The target is an MbtH-like domain-containing protein from Streptomycetaceae, possibly just one domain of it. The site spans strands, loops and a helical stretch rich in glutamate, and it presents a mix of aromatic, proline and charged side chains.

Target sequence: MTTTSNTTSSNGTGAAGEPLVRVAEFRTDSRYRLVHFKDEGWKPLAPEEFEPEVKHHYPDLDPHDPVRVHWDDRPWQWPTWHPGEA

The starting binder was a 126-residue nanobody (VHH): QVQLVESGGGLVQAGGSLRLSCAASGRIFQVIEMGWYRQAPGKQRELVAAISSRGRIEYGDFVKGRFTISRGNAKNTVYLQMNSLSVEDTAVYYCAAEVLTDPPSPGRPPRQGYYWGQGTQVTVSS

The two are predicted to dock like this:
């Protein structure tokens, strides 16, 4: 069950809603996106690792949920950069 | 700051094998990927193999099952086992690593960098 602490259901009084999952900005010098899980911290994830990791941390969370899953930029995009590419 | 040291290159006959080693040291909070790239004269550097801290492995298309990347027991060490070598594999092989150099802060993604070894020559004779 994914709950962003149901104290947020009284949103007029609670702390600012931090997403359960935050994806840091796209980097041209990496092959990963850095992903923050509210209960664990930052991890580097490849495209095929993202949804399984979200489900592992929050089994009931829809990885496409725009409130609980926040992308700093470029949703659902990964860098294709390799150091050997021109 | 971060140093990568390759070893294991040399001269080998076609059909032979070599094993490359690479160890990363220096200011490292976490290595998130290590791998090998190669460059022959006049060609662009190309991916040979990479392995992530999570165990994700990627090979260059030309590898076709002949090479195997693995983690060593020593921290921040990887190996490349190269079998069935041919003349087309002749190149300088570079170790590379993506590294988190500092611990993360709340609300701030960790600082990262990408580092290269000096390369080791692999020469395959016919």
């Amino acid at each position: 069950m994914t709950t962003t602490s149901n104290t947020t259901s009284s949103n007029g009084t609670g702390a600012a809603g931090e997403p359960l999952v935050r994806v840091a900005e796209f980097r041209t010098d990496s092959r990963y996106r850095l992903v923050h899980f509210k209960d664990e911290g930052w991890k580097p994830l490849a495209p095929e690792e993202f949804e399984p990791e979200v489900k592992h941390h929050y089994p009931d969370l829809d990885p496409h949920d725009p409130v609980r899953v926040h992308w700093d930029d470029r949703p659902w995009q990964w860098p294709t950069w390799h150091p050997g590419e021109a | 700051q971060v140093q990568l040291v390759e070893s294991g290159g040399g001269l080998v006959q076609a059909g032979g094998s070599l094993r490359l080693s690479c160890a990363a040291s220096g200011r490292i909070f976490q290595v998130i990927e290590m791998g090998w790239y190669r460059q022959a004269p006049g060609k662009q550097r190309e991916l040979v193999a990479a392995i992530s801290s999570r165990g994700r492995i990627e090979y260059g298309d030309f590898v076709k099952g002949r090479f195997t990347i693995s983690r060593g027991n020593a921290k921040n060490t990887v190996y490349l086992q190269m079998n069935s070598l041919s003349v087309e594999d002749t190149a300088v092989y570079y170790c590379a690593a993506e590294v988190l150099t500092d611990p993360p802060s709340p609300g701030r993604p960790p600082r990262q960098g990408y580092y290269w070894g000096q390369g080791t020559q692999v020469t395959v004779s016919s």

Residues are numbered sequentially along each chain, not by an antibody scheme. Every structure and outcome here was computed, and none was measured. Each swap was made on the best design so far, called the working design, and compared with it.

## Design 1: Y114H

The Y114H variant showed no change in predicted affinity. In CDR3, Tyr114 had rested against the target's Trp81 and Pro83. Histidine kept Trp81 but traded Pro83 for target Asp29, hydrogen bonding to its backbone. Contacts also came and went elsewhere, so gains and losses may have cancelled. Tyrosine stayed.

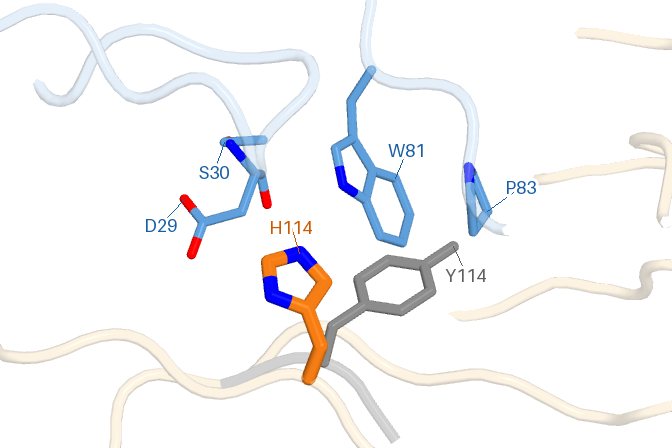
Y114H near target Asp29, Trp81 and Pro83, with the old side chain in gray, the new one in orange and target residues in blue. Dashes in these pictures mark polar contacts in a single prediction; only those that persist from model to model count as bonds in the text.

## Design 2: Q112E

With Q112E, the complex was predicted to form less readily. Gln112 in CDR3 had hydrogen bonded to target Arg27. Glutamate made that a salt bridge and also touched target Leu34, which looks attractive on paper. A charged group costs more to pull out of water than an amide does, however, and the bridge may not have repaid that cost. The swap was dropped.

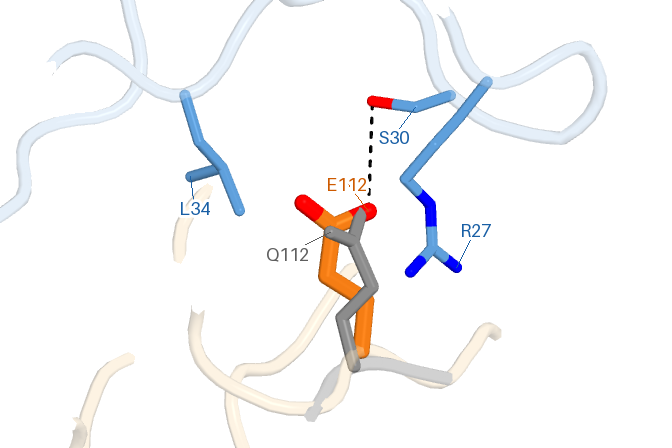
Q112E with target Arg27, Ser30 and Leu34.

## Design 3: Q30M

Q30M probably made no difference to modelled binding. Neither glutamine nor methionine at this CDR1 position held a consistent contact with the target. Nearby, binder Ile32 picked up target Tyr32 without apparent benefit, and the working design stayed as it was.

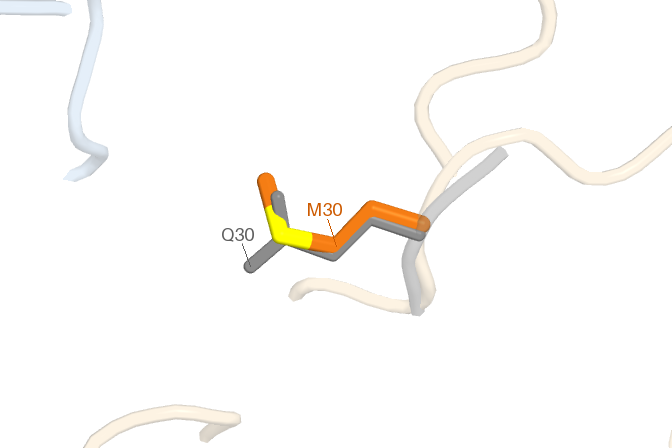
Q30M, with no target residue close enough to draw.

## Design 4: R56K

When R56K was applied, binding was expected to persist unchanged. Like the arginine before it, this CDR2 lysine lay against target Ala46, formed a salt bridge with Glu48 and sat near the like charge of Arg31. Either long, positive side chain seemed able to do the job, and arginine was retained.

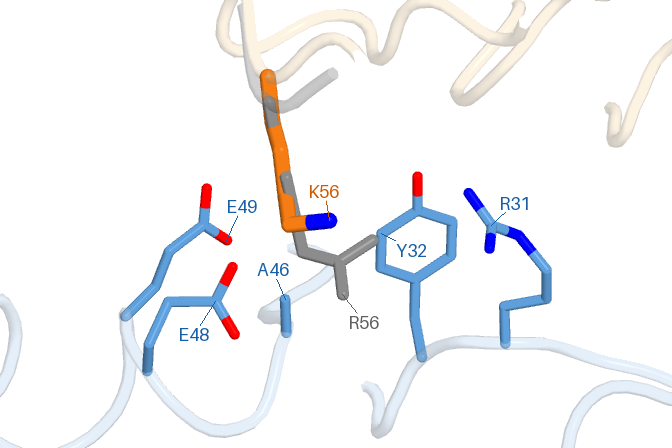
R56K among target Arg31, Ala46 and Glu48.

## Design 5: I32W

I32W came out level with the working design in predicted binding. Ile32 in CDR1 had touched target Pro44, and tryptophan extended that reach to target Leu34. Meanwhile binder Gln112 stopped leaning on target Arg27. There was apparently room for the large ring but no net reward for it, so isoleucine stayed.

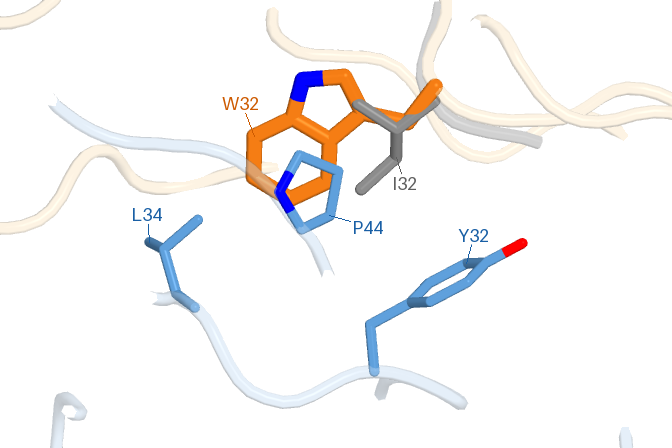
I32W beside target Tyr32, Leu34 and Pro44.

## Design 6: D102E

For the D102E variant, computed affinity was about the same. The swap lengthened an acidic CDR3 side chain by one carbon, and neither version engaged the target steadily. It was not kept.

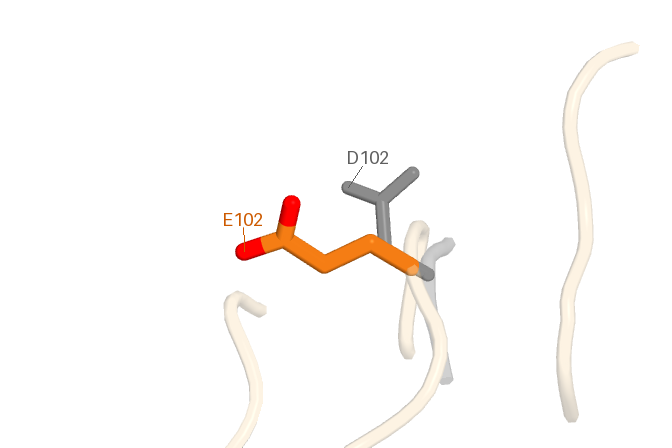
D102E, with no target residue within drawing range.

## Design 7: S53Y

After S53Y, the complex was predicted to form more readily. Ser53 in CDR2 had only grazed target Pro44, whereas tyrosine lay against that proline and hydrogen bonded to its backbone. Aromatic rings pair well with proline rings, so the added reach and surface plausibly explain the gain. Binder Ile32 also met target Tyr32, though that contact had appeared before without helping. Tyr53 entered the working design.

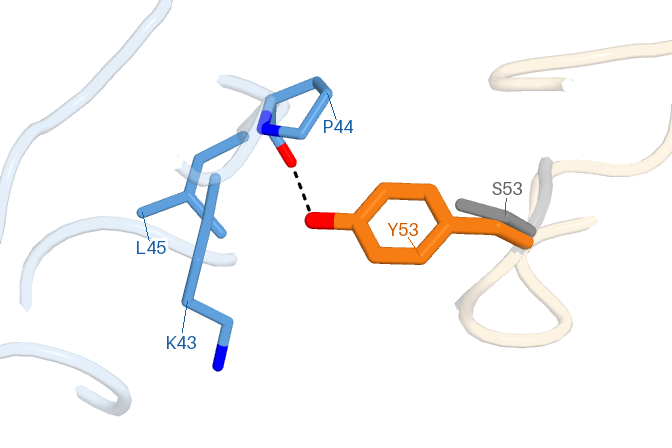
S53Y next to target Lys43, Pro44 and Leu45.

## Design 8: D102E with Tyr53 in place

Tried on the new working design, D102E probably had no effect on predicted binding. The CDR3 side chain still found no lasting partner. Framework Tyr37 gained contact with target His82, including a hydrogen bond, but this did not shift the outcome. Asp102 remained in the binder.

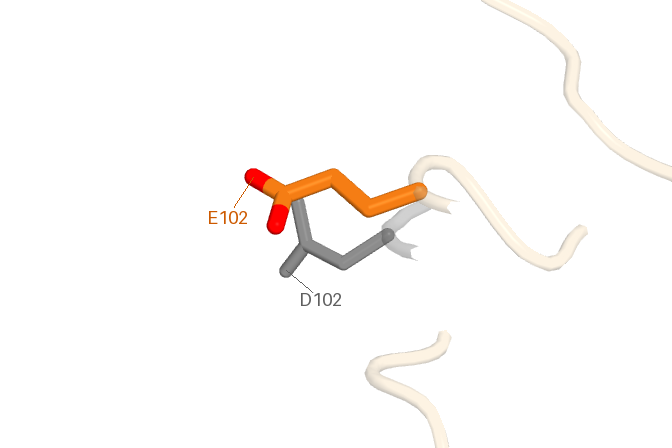
D102E, with no target residue near enough to show.

## Design 9: P110M

With P110M applied, the hold on the target was expected to weaken. Methionine touched target Leu34 and Trp42 just as this CDR3 proline had, but its neighbours suffered. Binder Gly107 lost its backbone hydrogen bond to target Arg22, and binder Pro109 left target Ala24. Proline restricts the backbone, so it may have been holding the loop in a shape that suited those contacts. The proline stayed.

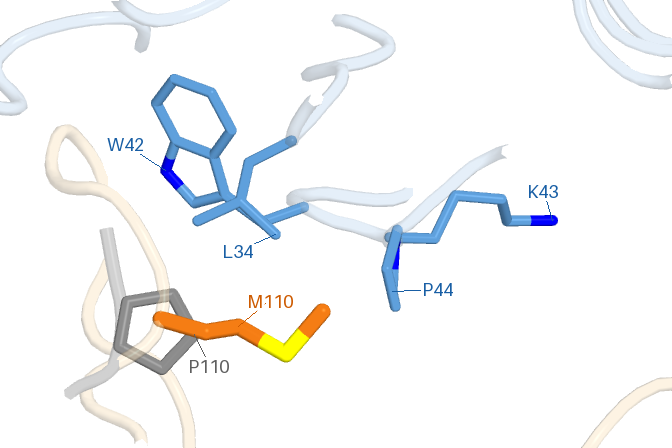
P110M with target Leu34 and Trp42.

## Design 10: P109H

P109H was a predicted step back from the working design. Histidine kept this CDR3 proline's contacts with target Ala24 and Trp42, and added Leu34 and a hydrogen bond to Glu25. Yet the bond between binder Gly107 and target Arg22 disappeared again, suggesting that loop shape mattered more than extra side-chain contacts. The swap was discarded.

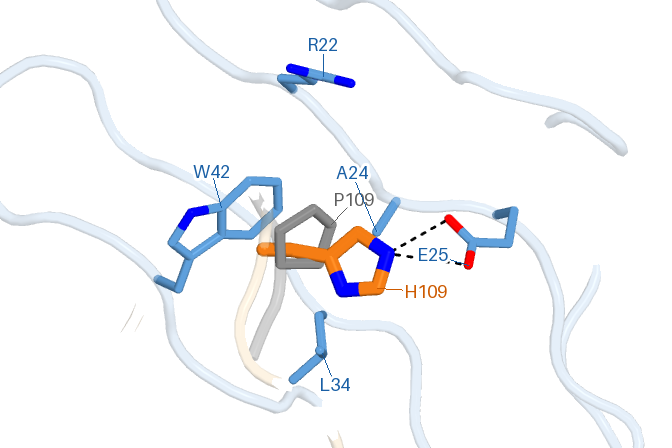
P109H among target Arg22, Ala24, Glu25, Leu34 and Trp42.

## Design 11: Q30L

The Q30L variant showed a gain in predicted affinity. Where glutamine had found no stable partner, leucine in CDR1 settled against target Pro44, joining binder Ile32 and Tyr53 around it. Methionine had not managed this, so leucine's branched shape may have mattered. Methionine was tried before Tyr53 arrived, though, and the surroundings could equally explain the difference. Leu30 was carried forward.

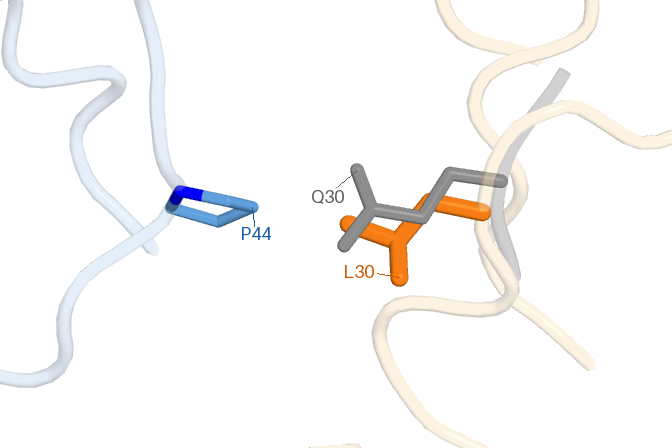
Q30L beside target Pro44.

## Design 12: S52R

Upon S52R, the modelled complex formed less readily. Ser52 in CDR2 had sat against target Tyr32, while arginine pressed against target Arg31, bringing two positive charges together. Binder Tyr53 gained contacts with target Tyr32 but lost its hydrogen bond to Pro44, and binder Leu30 and Arg54 came off target Pro44 and Leu45, respectively. Both repulsion and crowding could have contributed. Serine was kept.

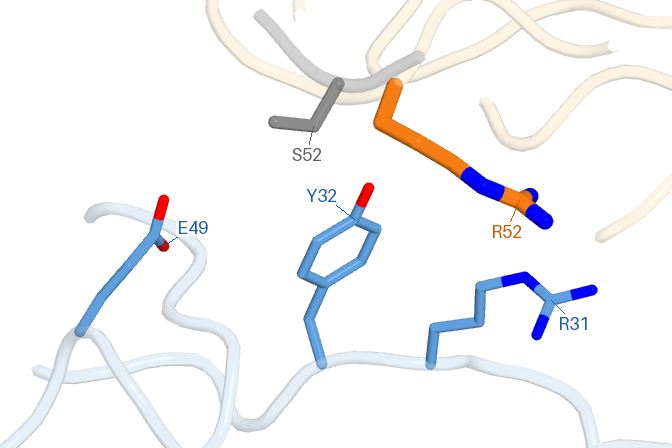
S52R with target Arg31, Tyr32 and Glu49.

## Design 13: Y53R

Y53R probably impaired binding, according to the prediction. Arginine made no steady contact in place of the tyrosine's packing and hydrogen bond at target Pro44, and binder Arg54 slipped off target Leu45. Length alone did not seem to substitute for the ring, so tyrosine stayed.

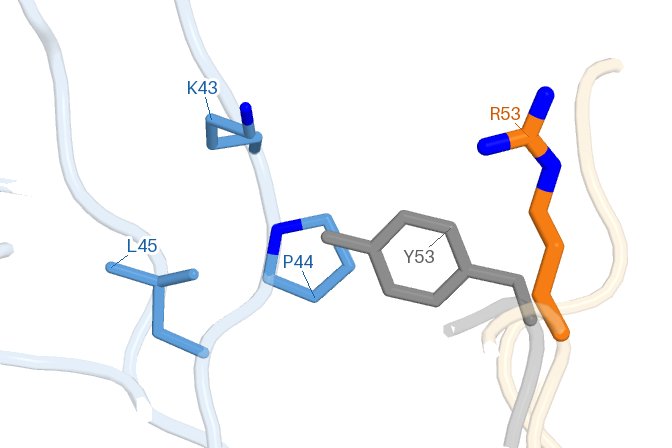
Y53R near target Lys43, Pro44 and Leu45.

## Design 14: Y53N

When Y53N was made, binding was expected to weaken. Asparagine can hydrogen bond, but it was perhaps too short to do so here and did not hold target Pro44. Binder Leu30 also lost that proline, and binder Arg54 lost target Leu45. The working design was unchanged.

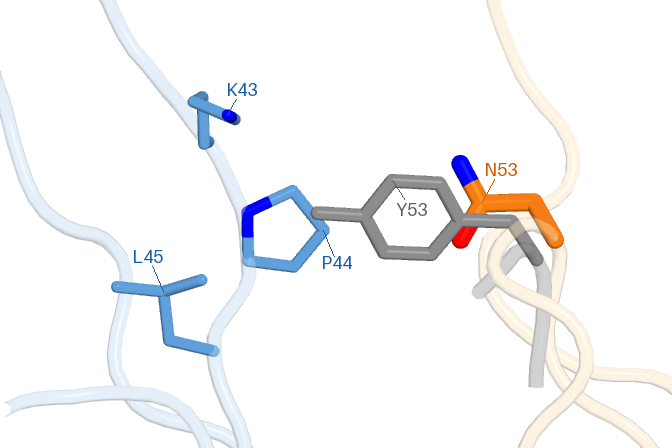
Y53N alongside target Lys43, Pro44 and Leu45.

## Design 15: Y53S

Y53S fell far behind the working design in predicted binding. The original serine once more only brushed target Pro44, and binder Leu30 lost its contact there too, which hints that the leucine relied on a large neighbour. The contacts do not explain why the drop was steeper than with asparagine. Tyr53 was retained.

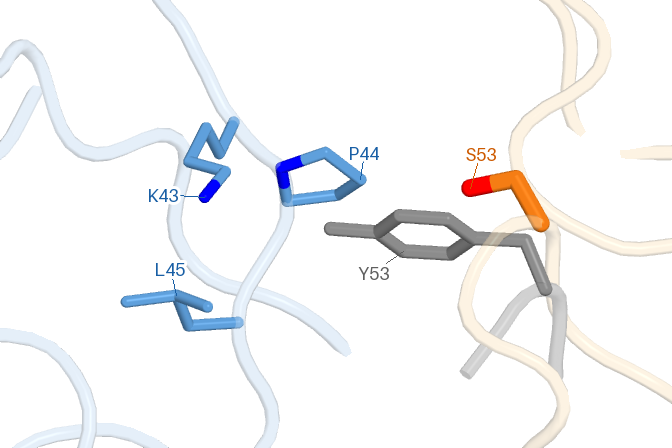
Y53S with target Lys43, Pro44 and Leu45.

## Design 16: E98D

The E98D variant gained computed affinity. Aspartate in CDR3 touched and hydrogen bonded to target Ser30, as glutamate had. The differences lay elsewhere, with binder Leu100 reaching target Leu34 and binder Arg54 nestling against target Glu53. A shorter link to Ser30 may have let the surrounding loops sit closer. Asp98 joined the working design.

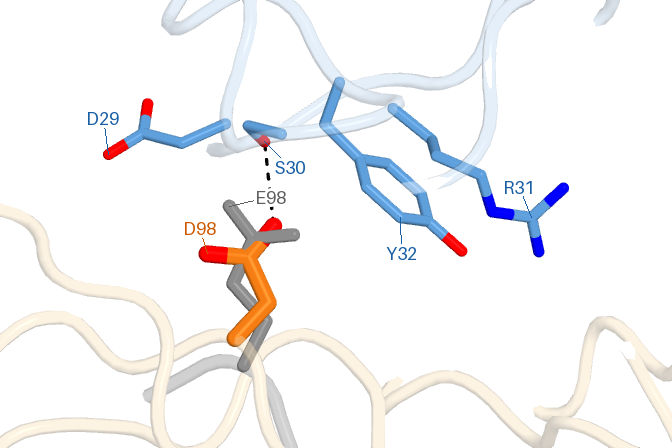
E98D beside target Asp29, Ser30, Arg31 and Tyr32.

## Design 17: R111E

R111E probably left predicted binding where it was. This reversed a charge in CDR3, but neither side chain was in regular contact with the target. Binder Gln112 gained a backbone hydrogen bond to target Arg27 with no evident benefit, and the swap was not kept.

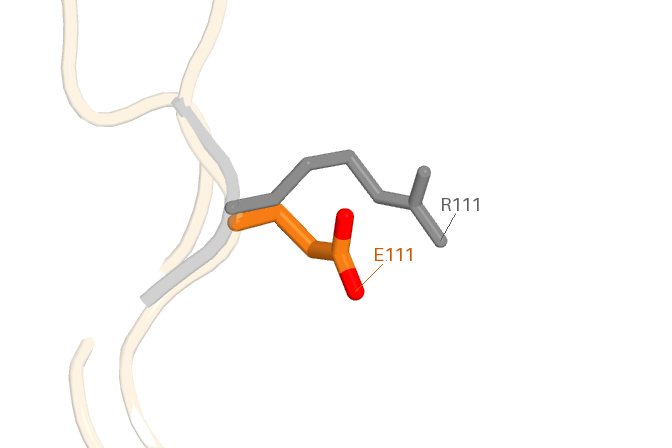
R111E, with no target residue close enough to appear.

## The resulting design and what the target favored

The best design overall carried Q30L, S53Y and E98D: QVQLVESGGGLVQAGGSLRLSCAASGRIFLVIEMGWYRQAPGKQRELVAAISYRGRIEYGDFVKGRFTISRGNAKNTVYLQMNSLSVEDTAVYYCAADVLTDPPSPGRPPRQGYYWGQGTQVTVSS

Its predicted binding was far better than that of the starting nanobody, although confidence in the modelled interface was only moderate.

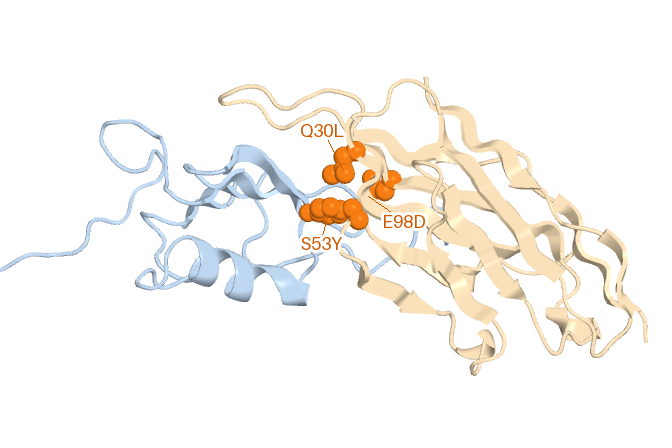
The whole final complex, with the target in pale blue, the binder in pale orange and the side chains that differ from the start as orange spheres.

The predictions favored a nonpolar cluster around target Pro44, built from binder Leu30, Ile32 and Tyr53. Position 53 did best with tyrosine, which supplied both a ring and a hydrogen bond, while arginine, asparagine and serine all fell short. In CDR3, the models preferred prolines at 109 and 110 against target Trp42, a neutral glutamine at 112 facing target Arg27, and the shorter acid at 98 facing target Ser30.

Complementary charges completed the modelled interface. Binder Arg54 and Arg56 paired with target Glu48, Glu49 and Glu53, and lysine served equally well at 56. Binder Glu33 and Glu58 paired with target Arg31. Of those four binder positions only 56 was varied, so the importance of the others is inferred from contacts alone.

The predictions argued against a bulky positive residue at binder position 52, next to target Arg31, and against giving up either of those CDR3 prolines, even for added contacts. Swaps at binder positions 102 and 111, which stayed clear of the target, brought nothing. The favored swaps added close packing while preserving the hydrogen bonds already in place.